Designing an antibody against a bacterial methyltransferase domain protein

The target is a bacterial 3-demethylubiquinone-9 3-methyltransferase domain protein.

Target sequence: MALINPHINFNGNAEEAFTFYKSVFGGEFAKIIRFKDLASPEFPVAKKVRNKIMHIALPIGKYNMLMANDVPEAMGRTNEK

Starting antibody Fv, numbered sequentially along its heavy (H:) and light (L:) chains: VH: EVQLQQSGAELVKAGASVKLSCPASGLTDTDYLMHWVKQRPEQGLEWIGRIYMPNLNTKFDPKFQGKATITADTSSNTAYLQLSSLTSEDTAVYYCARTSGFYDDYWGQGTTLTVSS VL: DIQMTQSSSSFSVSLGDRVTITCKATEDVVYYLAWYQQKPGSAPRLLISGASLLATGVPSRFSGSGSGKDYTLSITSLQTEDVATYYCQQQKSAPWTFGGGTKLEIK

Predicted structure:
């Protein structure tokens, strides 16, 4: 069985893009994880990125999956220069 | 930019204690974890423990409980690792590292500790 | 405690290769998984956090994937500067355990 699981990095618009892909390919999201879902006192997450997509997955057919995340320039950490 | 300037190399007798320091500069807030990581010669990385700077709570790998103590001085933004009852097993490079969220990851240059008999 | 296993301790690789390094956890780490690169004499450098999130300044030829207990670091079109040791680390629960490391060597 051959599995093709592409992974795409978006600049803050992963949810919009995947909503469109769902309208084209059909089906339901297997997974939607936002950065806020992983936030805790042990792992704080900046407010401005909390609703952005950490991981989203849309099954395509029986064995394949489209996946994506939003990338760091949508992130509010002070790790920039 | 955040910088972690670890204290210099240490040569210490077996049975003694040592306290390594990790002063941080360039900080914009105190909401972060400071970790200590051990690396013996030609070996992998070992997580020792961490301190959560806002409340000074610590967590340790059980292997280091009784061996390692982690403290911090919030007024100087300095974390400390104290190692007691030193043996040759404690000879290693010790790194401090700061994390906050998924992208905030800064490492010190490492402090070499050599334990002599 | 969660233990992390990297299946290979070393790879012999050629420039331009696609390299895949795997890391398996004893428990579900729920995307709390980081990959580090370390060169001799230097501190580790973060490459990937959250299983698939590329760190600032890391070339796009690096990518991470996986879920549950099984995670992968991929390097496409290997460059000379990618010769290093690579570690995974779970960040789901203390202790934040590392894998044993995978060293890349040019053949």
């Amino acid at each position: 069985m051959a599995l093709i699981n592409p992974h795409i990095n978006f600049n803050g618009n992963a949810e919009e893009a995947f909503t469109f892909y769902k309208s084209v390919f059909g089906g339901e999201f297997a997974k939607i994880i936002r950065f806020k879902d992983l936030a805790s006192p042990e792992f704080p997450v900046a407010k401005k990125v909390r609703n952005k997509i950490m991981h989203i997955a849309l099954p395509i057919g029986k064995y394949n999956m489209l996946m994506a995340n939003d990338v760091p320039e949508a992130m509010g950490r002070t790790n920039e220069k | 930019e955040v910088q972690l300037q670890q204290s210099g190399a240490e040569l210490v007798k077996a049975g003694a204690s040592v306290k390594l320091s990790c002063p941080a500069s360039g900080l914009t807030d105190t909401d972060y974890l400071m970790h200590w990581v051990k690396q013996r010669p030609e070996q992998g990385l070992e997580w020792i423990g961490r301190i959560y700077m806002p409340n000074l709570n610590t967590k340790f790998d059980p292997k280091f409980q009784g061996k390692a103590t982690i403290t911090a001085d919030t007024s100087s933004n300095t974390a400390y690792l104290q190692l007691s009852s030193l043996t040759s097993e404690d000879t290693a490079v010790y790194y401090c590292a700061r994390t906050s969220g998924f992208y905030d990851d800064y490492w010190g240059q490492g402090t070499t500790l050599t334990v002599s008999s | 405690d969660i233990q992390m296993t990297q299946s290979s301790s070393s790879f012999s690789v050629s420039l331009g290769d696609r390299v895949t390094i795997t890391c398996k956890a004893t428990e579900d780490v729920v995307y709390y998984l980081a990959w580090y690169q370390q060169k001799p004499g230097s501190a580790p450098r973060l490459l990937i956090s959250g299983a698939s999130l590329l760190a600032t300044g890391v070339p796009s030829r690096f990518s991470g994937s996986g879920s549950g207990k099984d995670y992968t670091l991929s390097i496409t079109s290997l460059q000379t500067e990618d010769v290093a040791t690579y570690y995974c680390q779970q960040q789901k629960s203390a202790p934040w355990t590392f894998g044993g490391g995978t060293k890349l060597e040019i053949k």

All structures and outcomes here are computed predictions, and none has been tested by experiment.

Step 1 is H:S100->T/H:Y106->F/L:L53->R. H:S100 grazes the target's P44 (target residues carry no prefix), H:Y106 has no stable contact, and L:L53 rests against F35, M54 and N69. After these changes, the binder is predicted to bind more loosely. No reliable pose emerges. A charged arginine may suit the largely nonpolar patch poorly, but any of the three changes could be responsible.

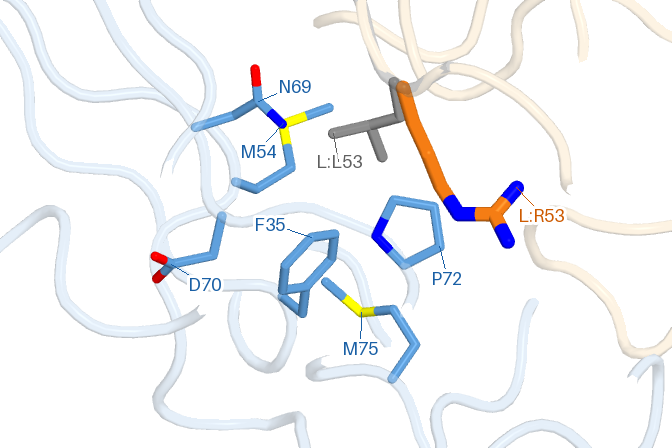
L:L53->R overlaid on the earlier pose near F35, M54 and N69, with the old side chain gray, the new one orange and target residues blue. Only one of the repeated predictions is pictured each time, with dashes for its possible hydrogen bonds; the text goes by what most predictions agree on, which may be fewer bonds.

Step 2, H:T99->D, alters a CDR-H3 residue with no lasting target contact. The predicted effect is that binding gets much weaker. The variant cannot be placed with confidence. Contacts do not explain this, though a charge at the base of the loop might disturb its shape.

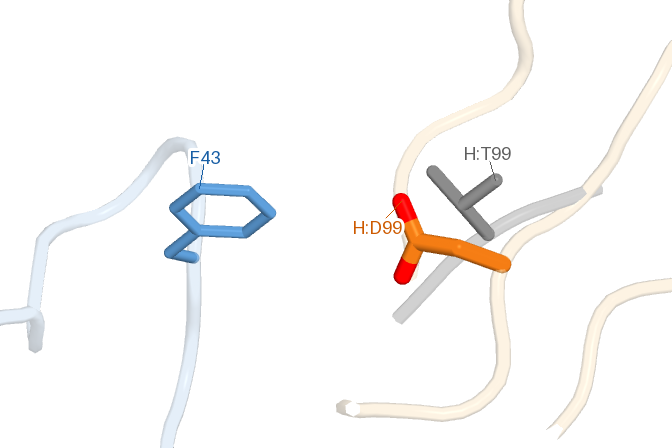
H:T99->D with target F43.

Step 3 is H:T99->L/H:Y103->D/H:D104->N. H:T99 makes no stable contact, H:Y103 lies against P72, M75 and R77, and H:D104 also touches R77. The variant shows essentially unchanged predicted binding. In a shifted pose, H:D103 forms a salt bridge with R77 but approaches the like-charged E73, which H:N104 brushes. H:L99 stays off the target, and the backbone hydrogen bond from H:G101 to P44 disappears. Gains and losses may cancel, and the starting design remains the best so far.

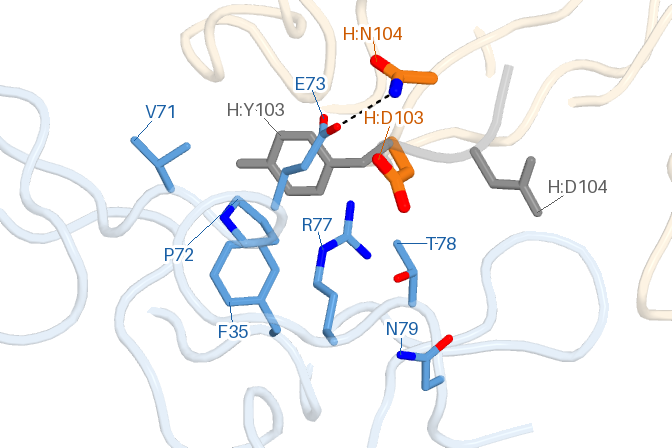
H:Y103->D/H:D104->N near P72, E73 and R77.

Step 4 is H:F102->W/H:D104->W/L:W96->Y. H:F102 nestles among F35, L38, F43 and V45, H:D104 touches R77, and L:W96 leans on F43. Introduced into the best design so far, the set produces no net change in predicted binding and is dropped. H:W102 keeps the same partners, H:W104 finds none, and L:Y96 hydrogen-bonds to E42, while H:K59 loses its salt bridge there. The hydrophobic patch seems able to accept a larger ring.

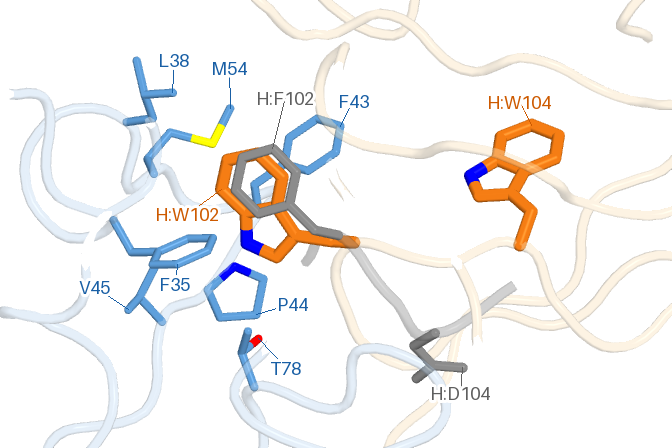
H:F102->W/H:D104->W with F35, L38, F43 and V45.

Step 5, L:G50->E, replaces a CDR-L2 glycine lying just within reach of M54. The variant's engagement with the target is expected to fade sharply. No dependable pose is found. Glutamate probably brings both bulk and charge to a tight, oily spot.

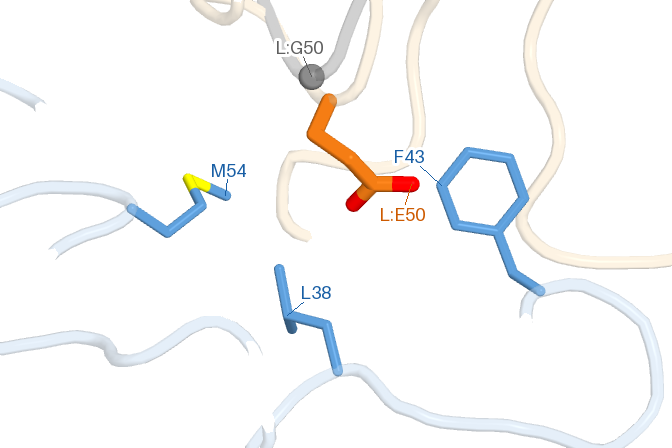
L:G50->E beside L38, F43 and M54.

Step 6, H:L33->E, replaces a CDR-H1 leucine that lightly touches E42. After this change, the binder is predicted to bind far more loosely. Its position on the target becomes uncertain. Repulsion between the new glutamate and E42 is a plausible cause.

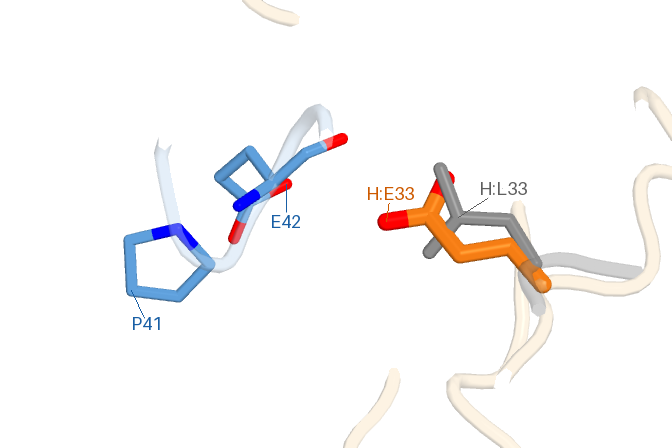
H:L33->E overlaid on the earlier pose beside P41 and E42.

Step 7 is L:Y32->E. This CDR-L1 tyrosine sits against L38 and F43 and hydrogen-bonds to the L38 backbone. The expected effect is that binding gets much weaker. There is no trustworthy pose to inspect, but a short, charged side chain presumably can neither cover those hydrophobic residues nor reproduce the hydroxyl's bond.

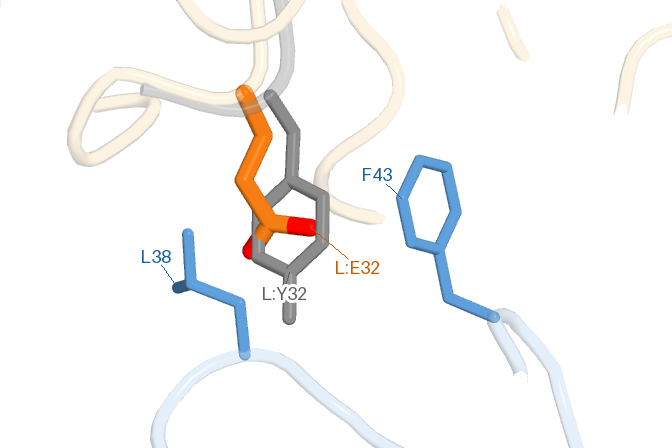
L:Y32->E overlaid on the earlier pose beside L38 and F43.

Step 8, L:W96->R, replaces the CDR-L3 tryptophan that leans on F43. The variant shows improved predicted binding and becomes the best design so far. L:R96 hydrogen-bonds to the backbone of E42. A long, positive hydrogen-bond donor probably suits this acidic stretch of loop better than the tryptophan ring does.

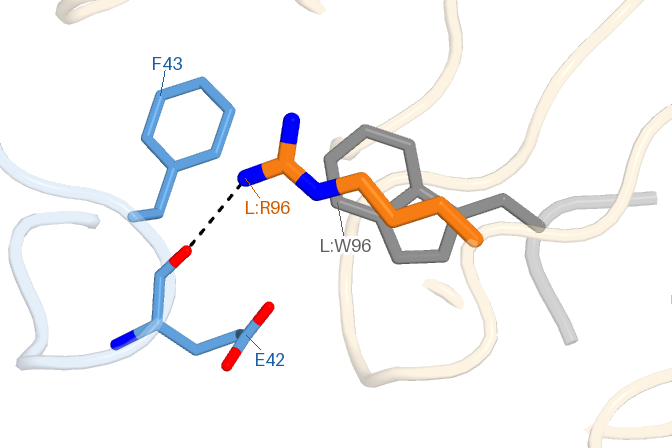
L:W96->R with E42 and F43.

Step 9, H:F102->Y, adds a hydroxyl to the CDR-H3 ring now packed against F35, L38 and F43. Introduced into the best design so far, it produces a loss in predicted binding. The pose moves, the ring trades L38 for M54, and hydrogen bonds from H:G101 to P44 and from H:Y103 to N69 are lost. Since tryptophan was tolerated in step 4, albeit alongside other changes, the polar tip is a likelier problem than size.

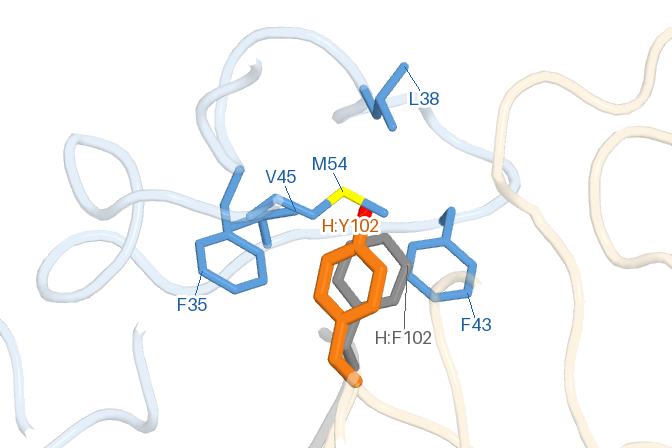
H:F102->Y among F35, L38, F43, V45 and M54.

Step 10, H:K59->R, alters a CDR-H2 lysine that lies against E42 and forms a salt bridge with it. The variant's modelled engagement with the target remains steady. Arginine preserves the salt bridge, so either positive residue appears to serve. Lysine stays.

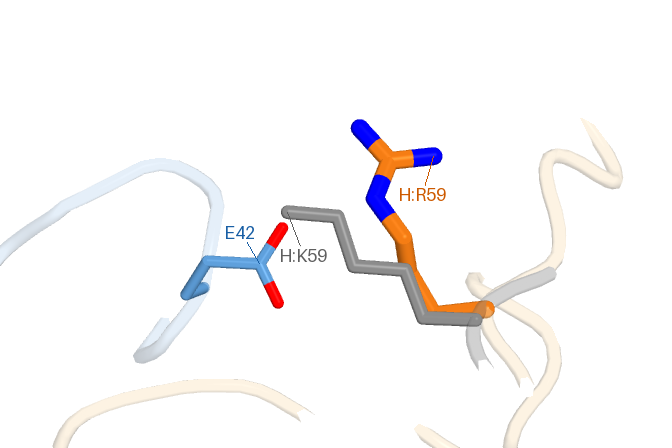
H:K59->R with E42.

Step 11, L:A55->Q, concerns a CDR-L2 residue without a stable target contact. After this change, the binder is expected to bind as before. Glutamine finds no partner either, which probably explains the indifference, and alanine is retained.

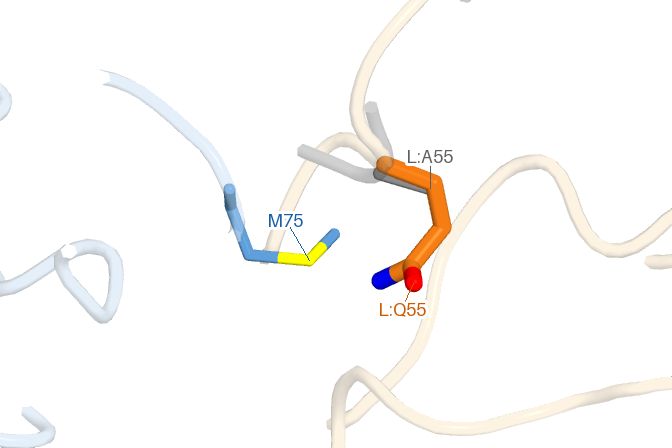
L:A55->Q with M75.

Step 12, H:Y52->L, replaces a CDR-H2 tyrosine resting on P44. The predicted effect is that binding gets stronger, making this the best design so far. Leucine itself has no steady contact, but the pose shifts. H:L33 moves from P44 to E42, L:Y31 reaches L38 and L:R96 reaches F43, while the H:K59 salt bridge and H:G101 hydrogen bond drop out. The benefit seems indirect, perhaps because a smaller side chain lets the antibody settle differently.

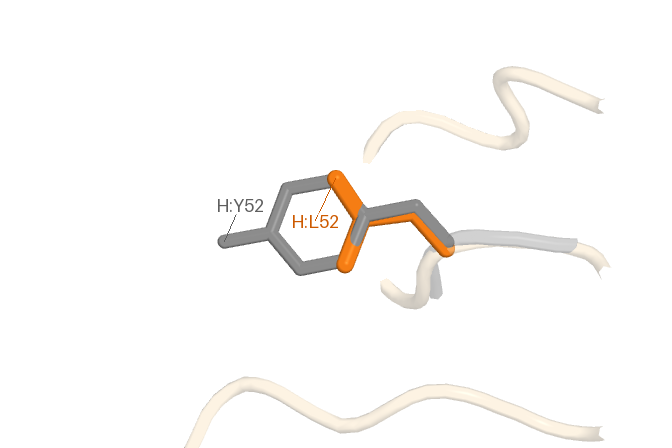
H:Y52->L with the old binder overlaid on the new pose and no target residue near enough to draw.

Step 13, H:S100->I, replaces the CDR-H3 serine that grazes P44. The variant shows about the same predicted binding and is not kept. Although H:K59 regains its salt bridge, isoleucine also only skims P44, so in this pose its extra hydrophobic surface apparently goes unused.

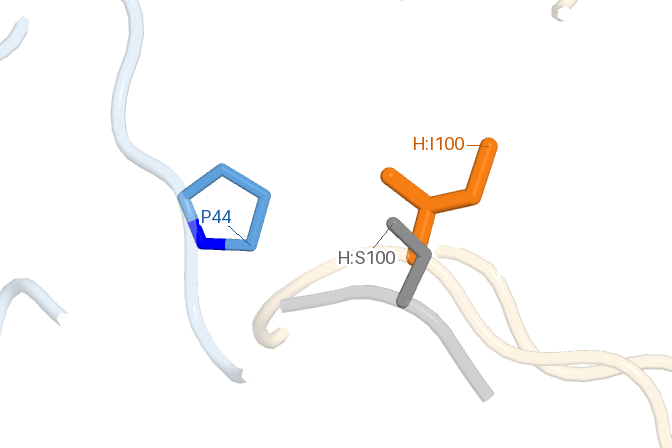
H:S100->I with P44.

Step 14 is H:T30->D/H:L56->G/H:S100->I. Neither H:T30 nor H:L56 contacts the target steadily, and H:S100 still grazes P44. Introduced into the best design so far, the set produces a gain in predicted binding, and all three changes carry forward. In a new pose, H:D30 touches A46 and engages K47 through a salt bridge and a backbone hydrogen bond. H:D29 also bonds to K47, H:I100 packs against V45 and A46, and H:L52 meets P41. H:G56 makes no contact, and L:R96 gives up a salt bridge with E42. Isoleucine alone made no difference in step 13, so the K47 pairing may help bring it into play, but the individual contributions are unresolved.

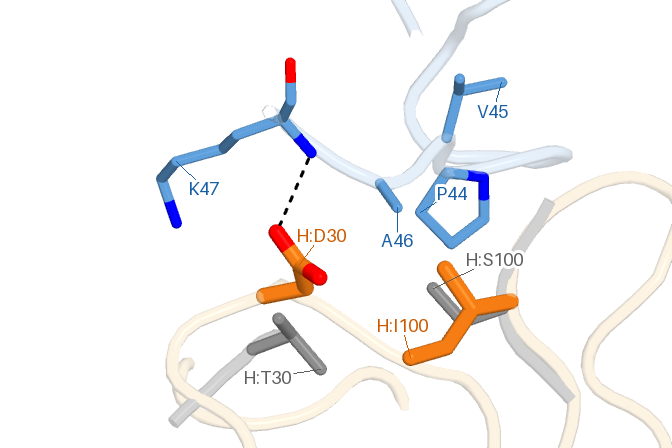
H:S100->I/H:T30->D near P44, V45, A46 and K47, with the old binder overlaid on the new pose.

Step 15 tries H:T99->D in this new background, where the threonine still has no stable contact. The variant's engagement with the target is predicted to fade sharply. Aspartate stays off the target too, yet H:D29 loses its hydrogen bond to K47, H:D30 its salt bridge, and H:L52 its contact with P41. With leucine tolerated in the step 3 combination, negative charge here may be distorting the binding loops.

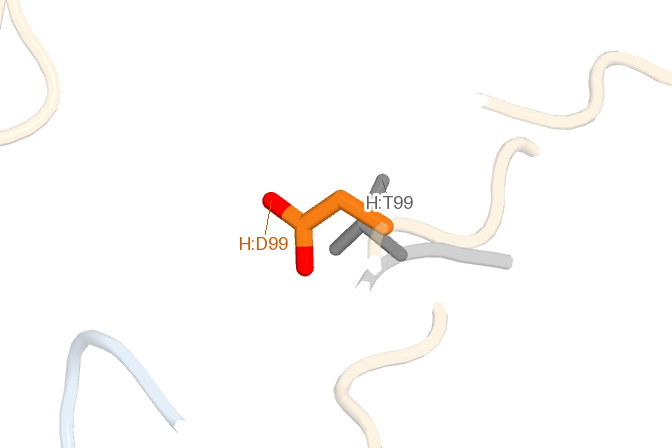
H:T99->D with no target residue near enough to draw.

Step 16, L:A94->S, alters a CDR-L3 alanine that brushes E42. After this change, the binder is predicted to bind as before, so alanine stays. Serine hydrogen-bonds to E42, while H:L52 loses P41. The new bond may do little more than replace one to water.

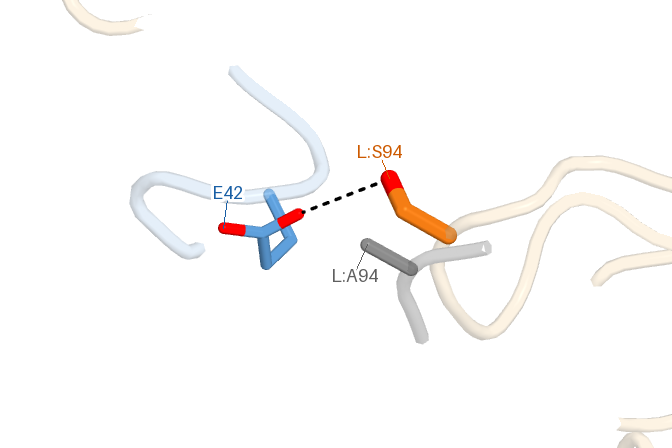
L:A94->S with E42.

Step 17 is H:D30->T/H:L52->Y/H:I100->A. H:D30 holds A46 and K47, H:L52 touches P41, and H:I100 covers V45 and A46. The computed effect is that binding gets much weaker. H:T30 and H:Y52 have no stable partners, H:A100 merely skims P44, and H:D29 releases K47. Losing the charge pair and the nearby packing together probably loosens the hold on this loop, though no single change can be blamed.

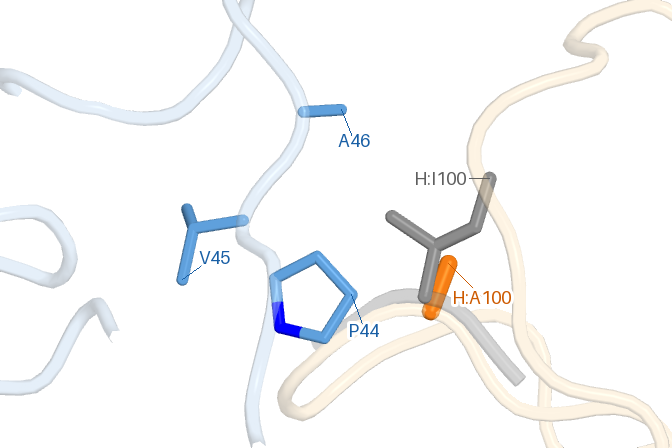
H:I100->A with P44, V45 and A46.

Step 18 is H:D30->T/H:I100->L/L:R96->W. H:D30 again starts on A46 and K47, H:I100 on V45 and A46, and L:R96 bonded to the E42 backbone. The variant shows reduced predicted binding. H:L100 packs along P44, V45 and A46, and L:W96 returns to F43, but the bonds to K47 and the E42 backbone vanish. Because leucine preserves the packing, those polar losses are the likelier cause, consistent with step 8.

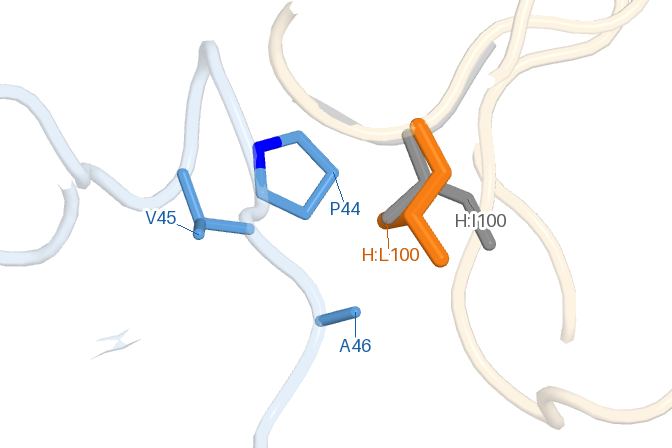
H:I100->L with P44, V45 and A46.

The best design overall comes from step 14 and carries H:T30->D/H:Y52->L/H:L56->G/H:S100->I/L:W96->R. It is predicted to bind far better than the start, with moderate confidence in the modelled interface.

Final sequence: VH: EVQLQQSGAELVKAGASVKLSCPASGLTDDDYLMHWVKQRPEQGLEWIGRILMPNGNTKFDPKFQGKATITADTSSNTAYLQLSSLTSEDTAVYYCARTIGFYDDYWGQGTTLTVSS VL: DIQMTQSSSSFSVSLGDRVTITCKATEDVVYYLAWYQQKPGSAPRLLISGASLLATGVPSRFSGSGSGKDYTLSITSLQTEDVATYYCQQQKSAPRTFGGGTKLEIK

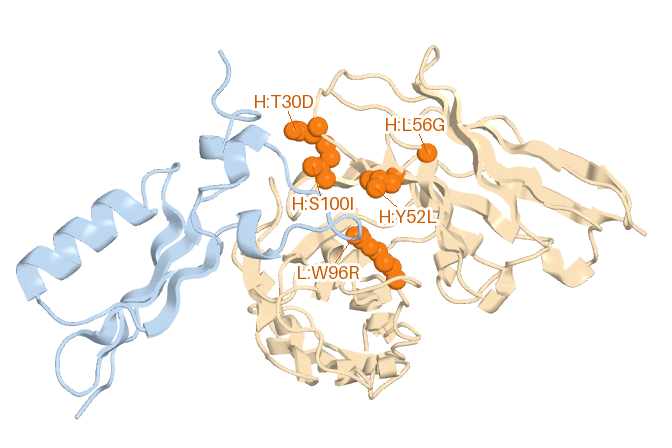
The final complex, with the target pale blue, the binder pale orange and side chains that differ from the start as orange spheres.

The predictions favor a binder that covers the target's hydrophobic patch of F35, L38, F43 and M54 with aromatic and nonpolar side chains. That means phenylalanine at H:102, and tyrosine at L:32 to supply both packing and a bond to the L38 backbone. L:Y31, L:L53 and L:Q91 surround this center. H:Y103 extends toward P72 and M75, although that edge appears more tolerant of change.

Along the target loop from P41 to K47, the predictions favor matched charges with nonpolar packing between them. Positive residues face E42, with H:R50 and H:K59 forming salt bridges in the final model and L:R96 bonding to its backbone. Aspartate at H:30 pairs with K47, and isoleucine or perhaps leucine at H:100 covers V45 and A46, features supported only in combination. H:G101 bonds to the P44 backbone, and leucine is preferred to tyrosine at H:52.

The predictions disfavor glutamate at H:33, beside E42, and at L:32 or L:50, beside the hydrophobic patch. They also argue against a hydroxyl on the H:102 ring, and against aspartate at H:99, even though that position has no steady contact with the target.